A minibinder against an actinomycete SigE family sigma factor

Our starting design is a 78-residue helical minibinder that lays its second and third helices against the target, a SigE family RNA polymerase sigma factor from Actinomycetes.

The target sequence: MQDRDTEFGEFLESRAVVMRRTAYLLCGGDWHRAEDLVQTTLTKIYVAWSRIRRDGSVDAYSHKIMVRAAIDESRRAYRRREAVVGDVPELETRPGAGVEDAVDVRRALAQLPAGQRAVVVLRYWEDLSVAETAAALGKSEGTIKSQSAKGLASMRRLLSPSSGDRTEAGEP

The starting binder: MSKKEVKKEFKELKEELKELKKEVKEEGKFTDEDRKKYREIMYKVFELLLENDDFTKEAKQVFDEAEDFVKLVKKLYQ

The binder's second helix sets Phe46, Leu49 and Leu50 around target Leu152, and Tyr38 against target Val103. Its third helix covers target Tyr124 and Trp125, and offers acidic side chains to target Arg21 and Arg106. Every structure and outcome here is computed, and none is measured. Each mutant is built on the current lead, the best binder so far, and compared with it.

Given Arg39Gln, Tyr43Phe and Phe46Trp, we would expect greatly diminished binding. In the lead, Arg39 hydrogen-bonds to the target backbone around Leu159, Tyr43 rests on target Arg156 and Ser160, and Phe46 sits among target Leu152, Met155, Arg156 and Leu159. The mutant cannot be placed reliably. Shortening the arginine or crowding the phenylalanine's site could each be responsible.

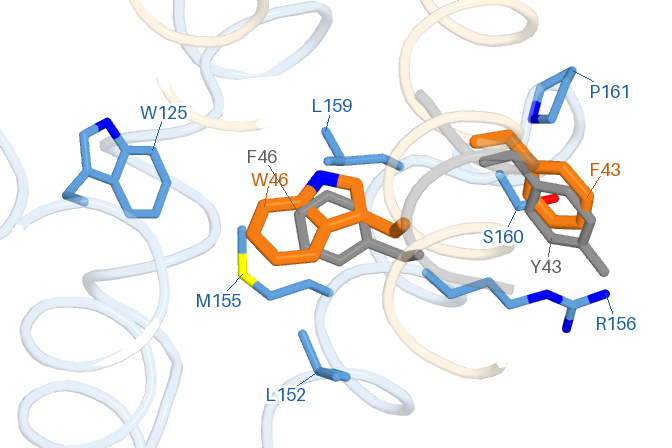
Phe46Trp and Tyr43Phe by target Leu152, Met155, Arg156 and Leu159, with old side chains gray, new ones orange and target residues blue. These views use one predicted model apiece and draw its polar contacts as dashes; only those that persist from model to model count as bonds in the text.

Lys36Glu comes with a predicted loss of affinity. The lysine has no lasting partner, whereas the glutamate hydrogen-bonds to target Ser162, and binder Tyr77 picks up target Val99. These added contacts do not explain the loss.

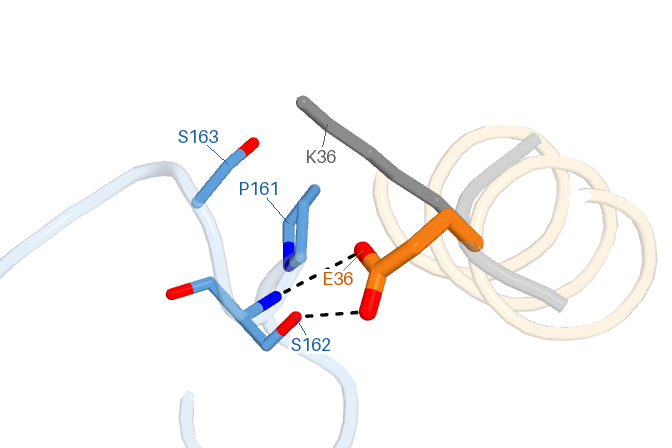
Lys36Glu beside target Pro161, Ser162 and Ser163.

In the mutant combining Lys36Glu, Phe63Leu and Val70Ser, modelled binding is stronger. Glu36 again reaches target Ser162, Leu63 takes over the ring's packing on target Tyr124 and Trp125, and Ser70 only grazes target Val103, where the valine packed. Since Lys36Glu alone is unfavorable, the benefit presumably involves one or both of the others. All three carry forward.

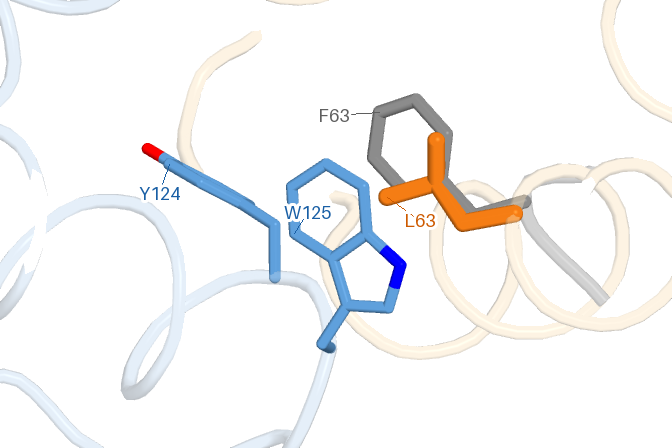
Phe63Leu against target Tyr124 and Trp125.

Arg39Ser, Leu50Met and Thr56Trp together are predicted to compromise binding severely. Ser39 touches target Ser160 but loses the arginine's backbone hydrogen bonds. Trp56 stays on target Arg123 and Tyr124 but gives up the threonine's hydrogen bond to target Asp127. Met50 keeps the leucine's partners, so the lost polar anchors are the likelier cause.

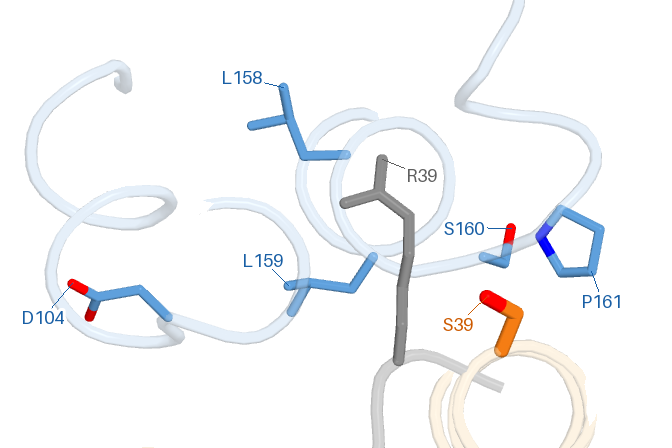
Arg39Ser near target Leu158, Leu159, Ser160 and Pro161.

Carrying Leu49Glu, the design is expected to be a far weaker binder. The leucine lies against target Tyr124 and Leu152, and with glutamate there, no dependable pose emerges. Burying a charge between nonpolar surfaces probably costs too much, as the carboxylate must shed water without gaining a partner.

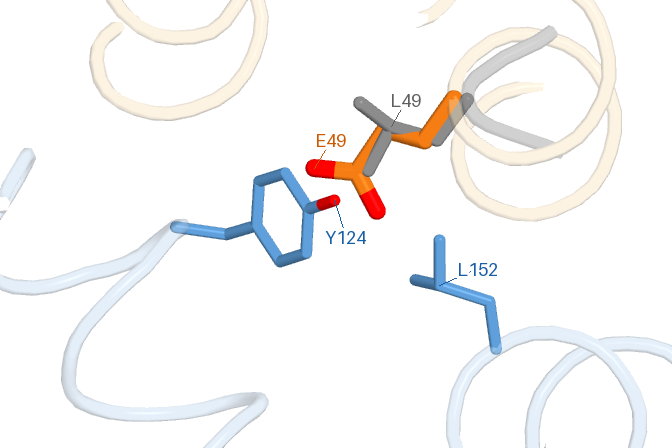
Leu49Glu laid onto the earlier pose, with target Tyr124 and Leu152.

With Asp53Pro, we would expect improved binding. Both residues hydrogen-bond to target Arg123 and Tyr124 through the binder's backbone, so the contacts offer no explanation. Proline restricts backbone motion, and may hold this loop in a shape that suits the target. It joins the current lead.

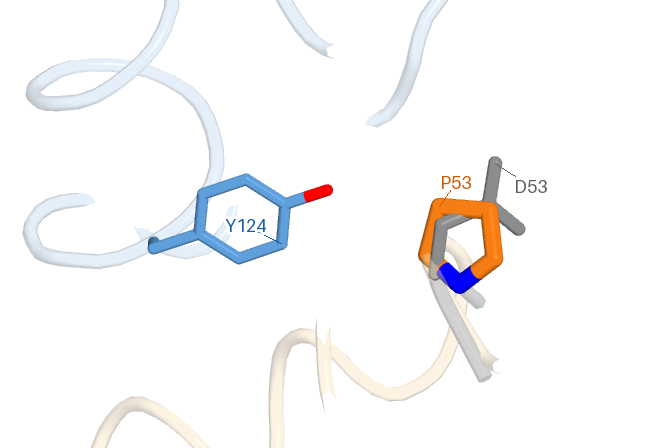
Asp53Pro beside target Tyr124.

For Glu36Ser, the forecast is little change in affinity. The glutamate by now only brushes target Pro161, and serine finds no regular partner, which suggests a peripheral position. Glu36 stays.

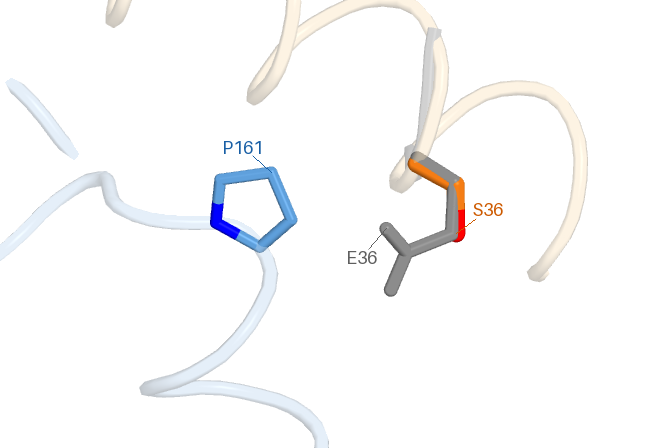
Glu36Ser near target Pro161.

In the Lys74Tyr mutant, computed binding is about as strong as in the current lead. The lysine skims target Val99 and Glu100, while the tyrosine settles on nothing, and binder Arg35 slips off target Ala102. Apparently little is at stake in these contacts, and we keep the lysine.

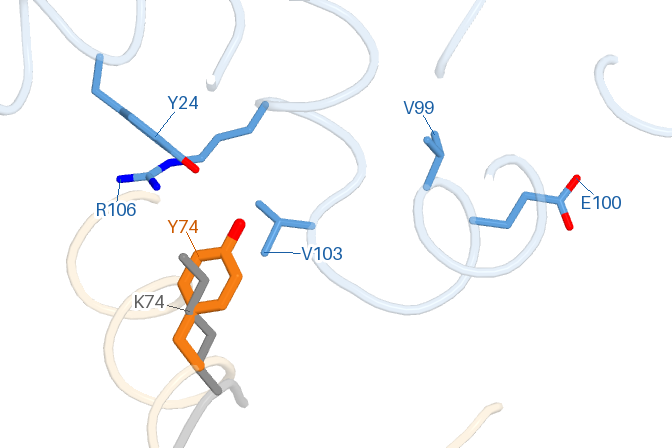
Lys74Tyr near target Val99, Glu100 and Val103.

Arg35Val, Glu47Gln and Lys71Asp are together predicted to boost binding. Val35 packs on target Val103, where the arginine lay on target Ala102. Gln47 hydrogen-bonds to target Arg156, which the glutamate simply leaned against. Asp71 forms a salt bridge with target Arg106, replacing an unpartnered lysine. Binder Tyr38 also regains its hydrogen bond to the backbone of target Val103, though binder Arg39 loses a salt bridge to target Asp104. Each substitution is chemically plausible, but we cannot divide the credit. All three enter the lead.

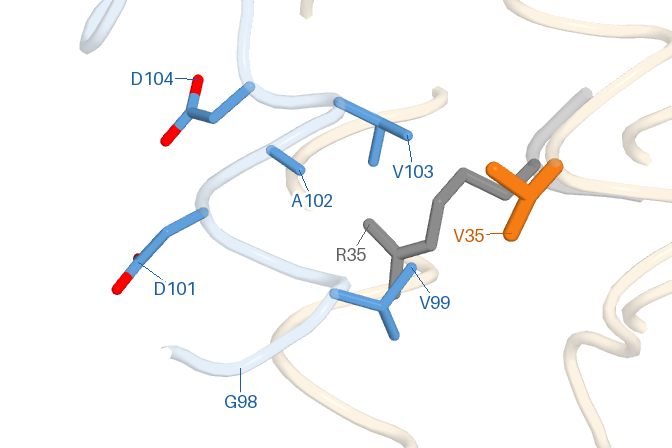
Arg35Val among target Val99, Ala102, Val103 and Asp104.

With Phe30Asp, Phe46Gly and Pro53Asp, the design is expected to bind much more weakly. No trustworthy pose remains. Phe30 ordinarily covers target Val99 and Val103, which a charge would suit poorly. Glycine strips away the ring between target Leu152 and Leu159 and may loosen the helix, while Asp53 undoes the favorable proline. Any of these could contribute.

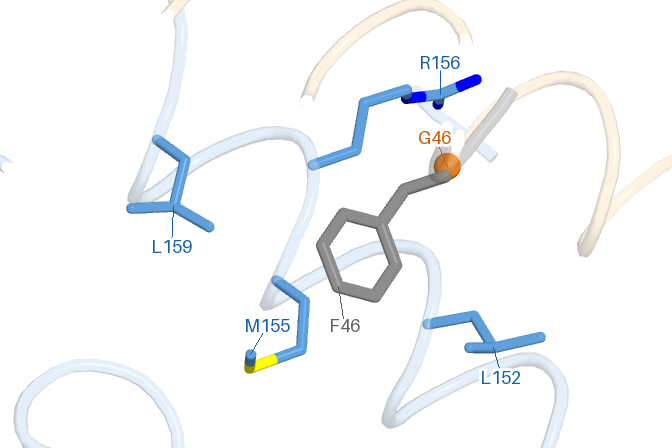
Phe46Gly laid onto the earlier pose, with target Leu152, Met155, Arg156 and Leu159.

Given Leu50Pro, Ala66Phe and Lys74Arg, we would expect diminished binding. Pro50 retains target Leu152 but lets go of target Ala149, Ala153 and Arg156, and binder Gln47 loses its hydrogen bond. Phe66, like the alanine, hardly reaches target Val105. Arg74 keeps the lysine's salt bridge to target Asp104 and adds target Asp101, but approaches the positive target Arg106. Proline within a helix is the natural suspect, though it is not tested alone.

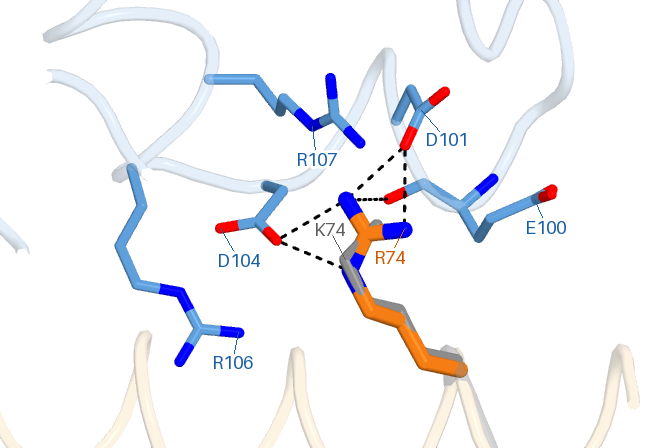
Lys74Arg with target Glu100, Asp101, Asp104 and Arg106.

Lys60His, Glu67Lys and Tyr77Leu bring a large predicted loss of affinity. The binder shifts, and none of the new residues holds a contact. Gone are Lys60's packing on target Trp125, Tyr77's on target Val99 and Glu100, and Glu67's bonds to target Arg21 and Trp125. Binder Asp64 loses its salt bridge to target Arg21 too. Reversing a charge between the target's Arg21 and Arg106 plausibly pushes this helix away.

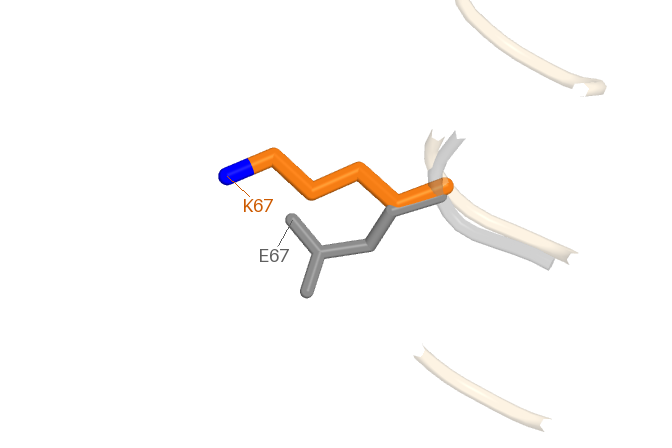
Glu67Lys, with the earlier binder laid onto the new pose and no target residue near enough to draw.

In the mutant with Ala59Tyr, Asp64Arg and Tyr77Ile, modelled binding is far weaker. Its placement is uncertain, so we reason from the lead. Ala59 lies against target Tyr124, perhaps leaving no room for a ring. Arg64 would face target Arg21 with like charge in place of a salt bridge, and Ile77 removes the ring from target Val99 and Glu100.

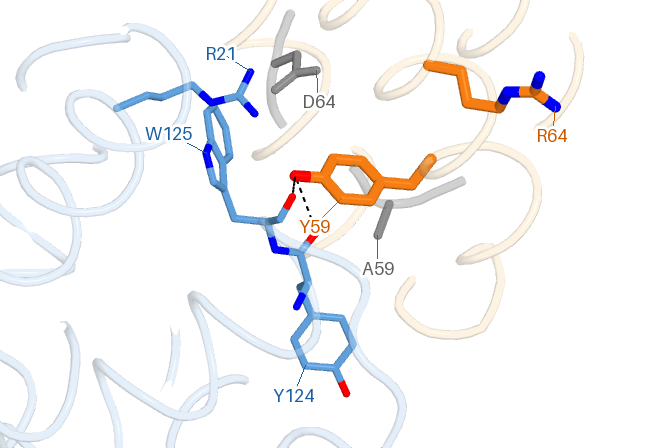
Ala59Tyr and Asp64Arg near target Arg21, Tyr124 and Trp125.

Tyr38Phe, Leu63Phe and Asp71Asn are predicted to be roughly neutral as a set. Phe38 still packs on target Val103, without the hydroxyl's hydrogen bond. Phe63 covers target Tyr124 and Trp125 as the leucine does, and Asn71 trades the salt bridge with target Arg106 for a hydrogen bond. These positions seem to tolerate conservative changes, unless the effects cancel. The lead stands.

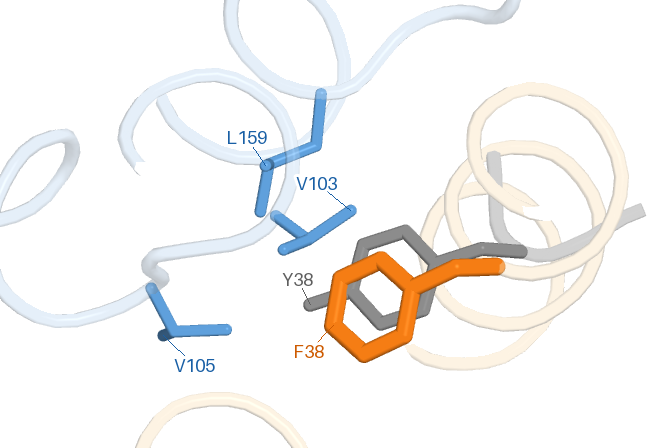
Tyr38Phe by target Val103, Val105 and Leu159.

Carrying Ala66Ile, the design is expected to bind much like the current lead. Isoleucine packs on target Val105, which alanine scarcely reaches, and binder Ser70 gains a hydrogen bond to that valine's backbone. But binder Ala59 leaves target Tyr124, and binder Arg39 rearranges its contacts. Gains and losses may balance, and the alanine remains.

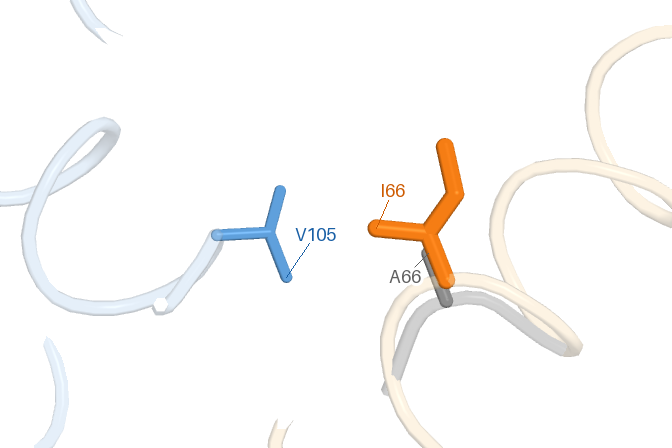
Ala66Ile beside target Val105.

Given Val35Ile, Leu49Asn and Leu50His, we would expect weaker binding. Ile35 adds target Val99 to the valine's contact with target Val103. Asn49 still meets target Tyr124 and Leu152, but with a polar amide. His50 keeps target Ala149 and Leu152 while losing target Ala153 and Arg156, and binder Gln47's hydrogen bond disappears. Polar groups probably suit this patch less well than leucines do.

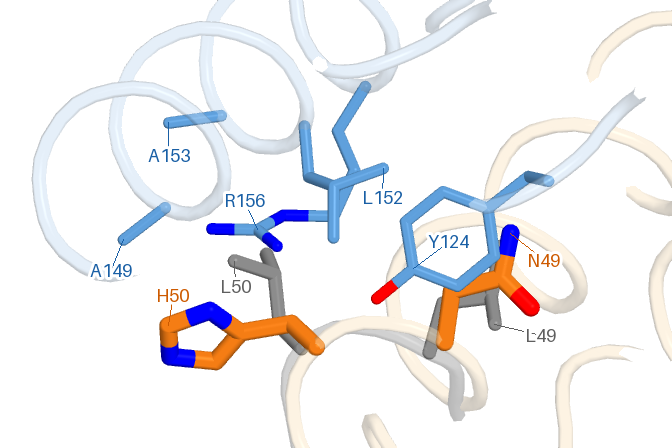
Leu50His and Leu49Asn with target Tyr124, Ala149, Leu152, Ala153 and Arg156.

The best design overall therefore carries Arg35Val, Lys36Glu, Glu47Gln, Asp53Pro, Phe63Leu, Val70Ser and Lys71Asp. It is predicted to bind far better than the start, with a confidently modelled interface.

Its sequence: MSKKEVKKEFKELKEELKELKKEVKEEGKFTDEDVEKYREIMYKVFQLLLENPDFTKEAKQVLDEAEDFSDLVKKLYQ

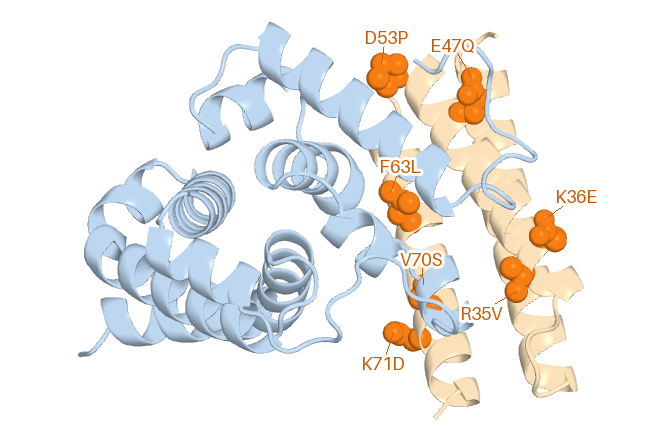
The final complex, with the target pale blue, the binder pale orange and side chains that differ from the start as orange spheres.

So what does this target want? The predictions favor hydrophobic binder residues around target Leu152 and Tyr124: Phe46, Leu50 and especially Leu49, the position tested on its own. They favor proline in the loop at binder position 53, and designs that keep nonpolar Phe30, Val35 and a ring at 38 over target Val103. Binder position 63 accepts leucine or phenylalanine against target Trp125.

Around that packing, the favored binders retain Arg39 for the target backbone, Thr56 for target Asp127, and Asp64 and Glu67 for target Arg21, with aspartate or asparagine at 71 for target Arg106. Most of this evidence comes from grouped substitutions. The predictions argue against polar groups in the hydrophobic patch, proline within the second helix, and new positive charges facing target Arg21. And as Lys36Glu and Ala66Ile show, an extra contact need not improve predicted binding.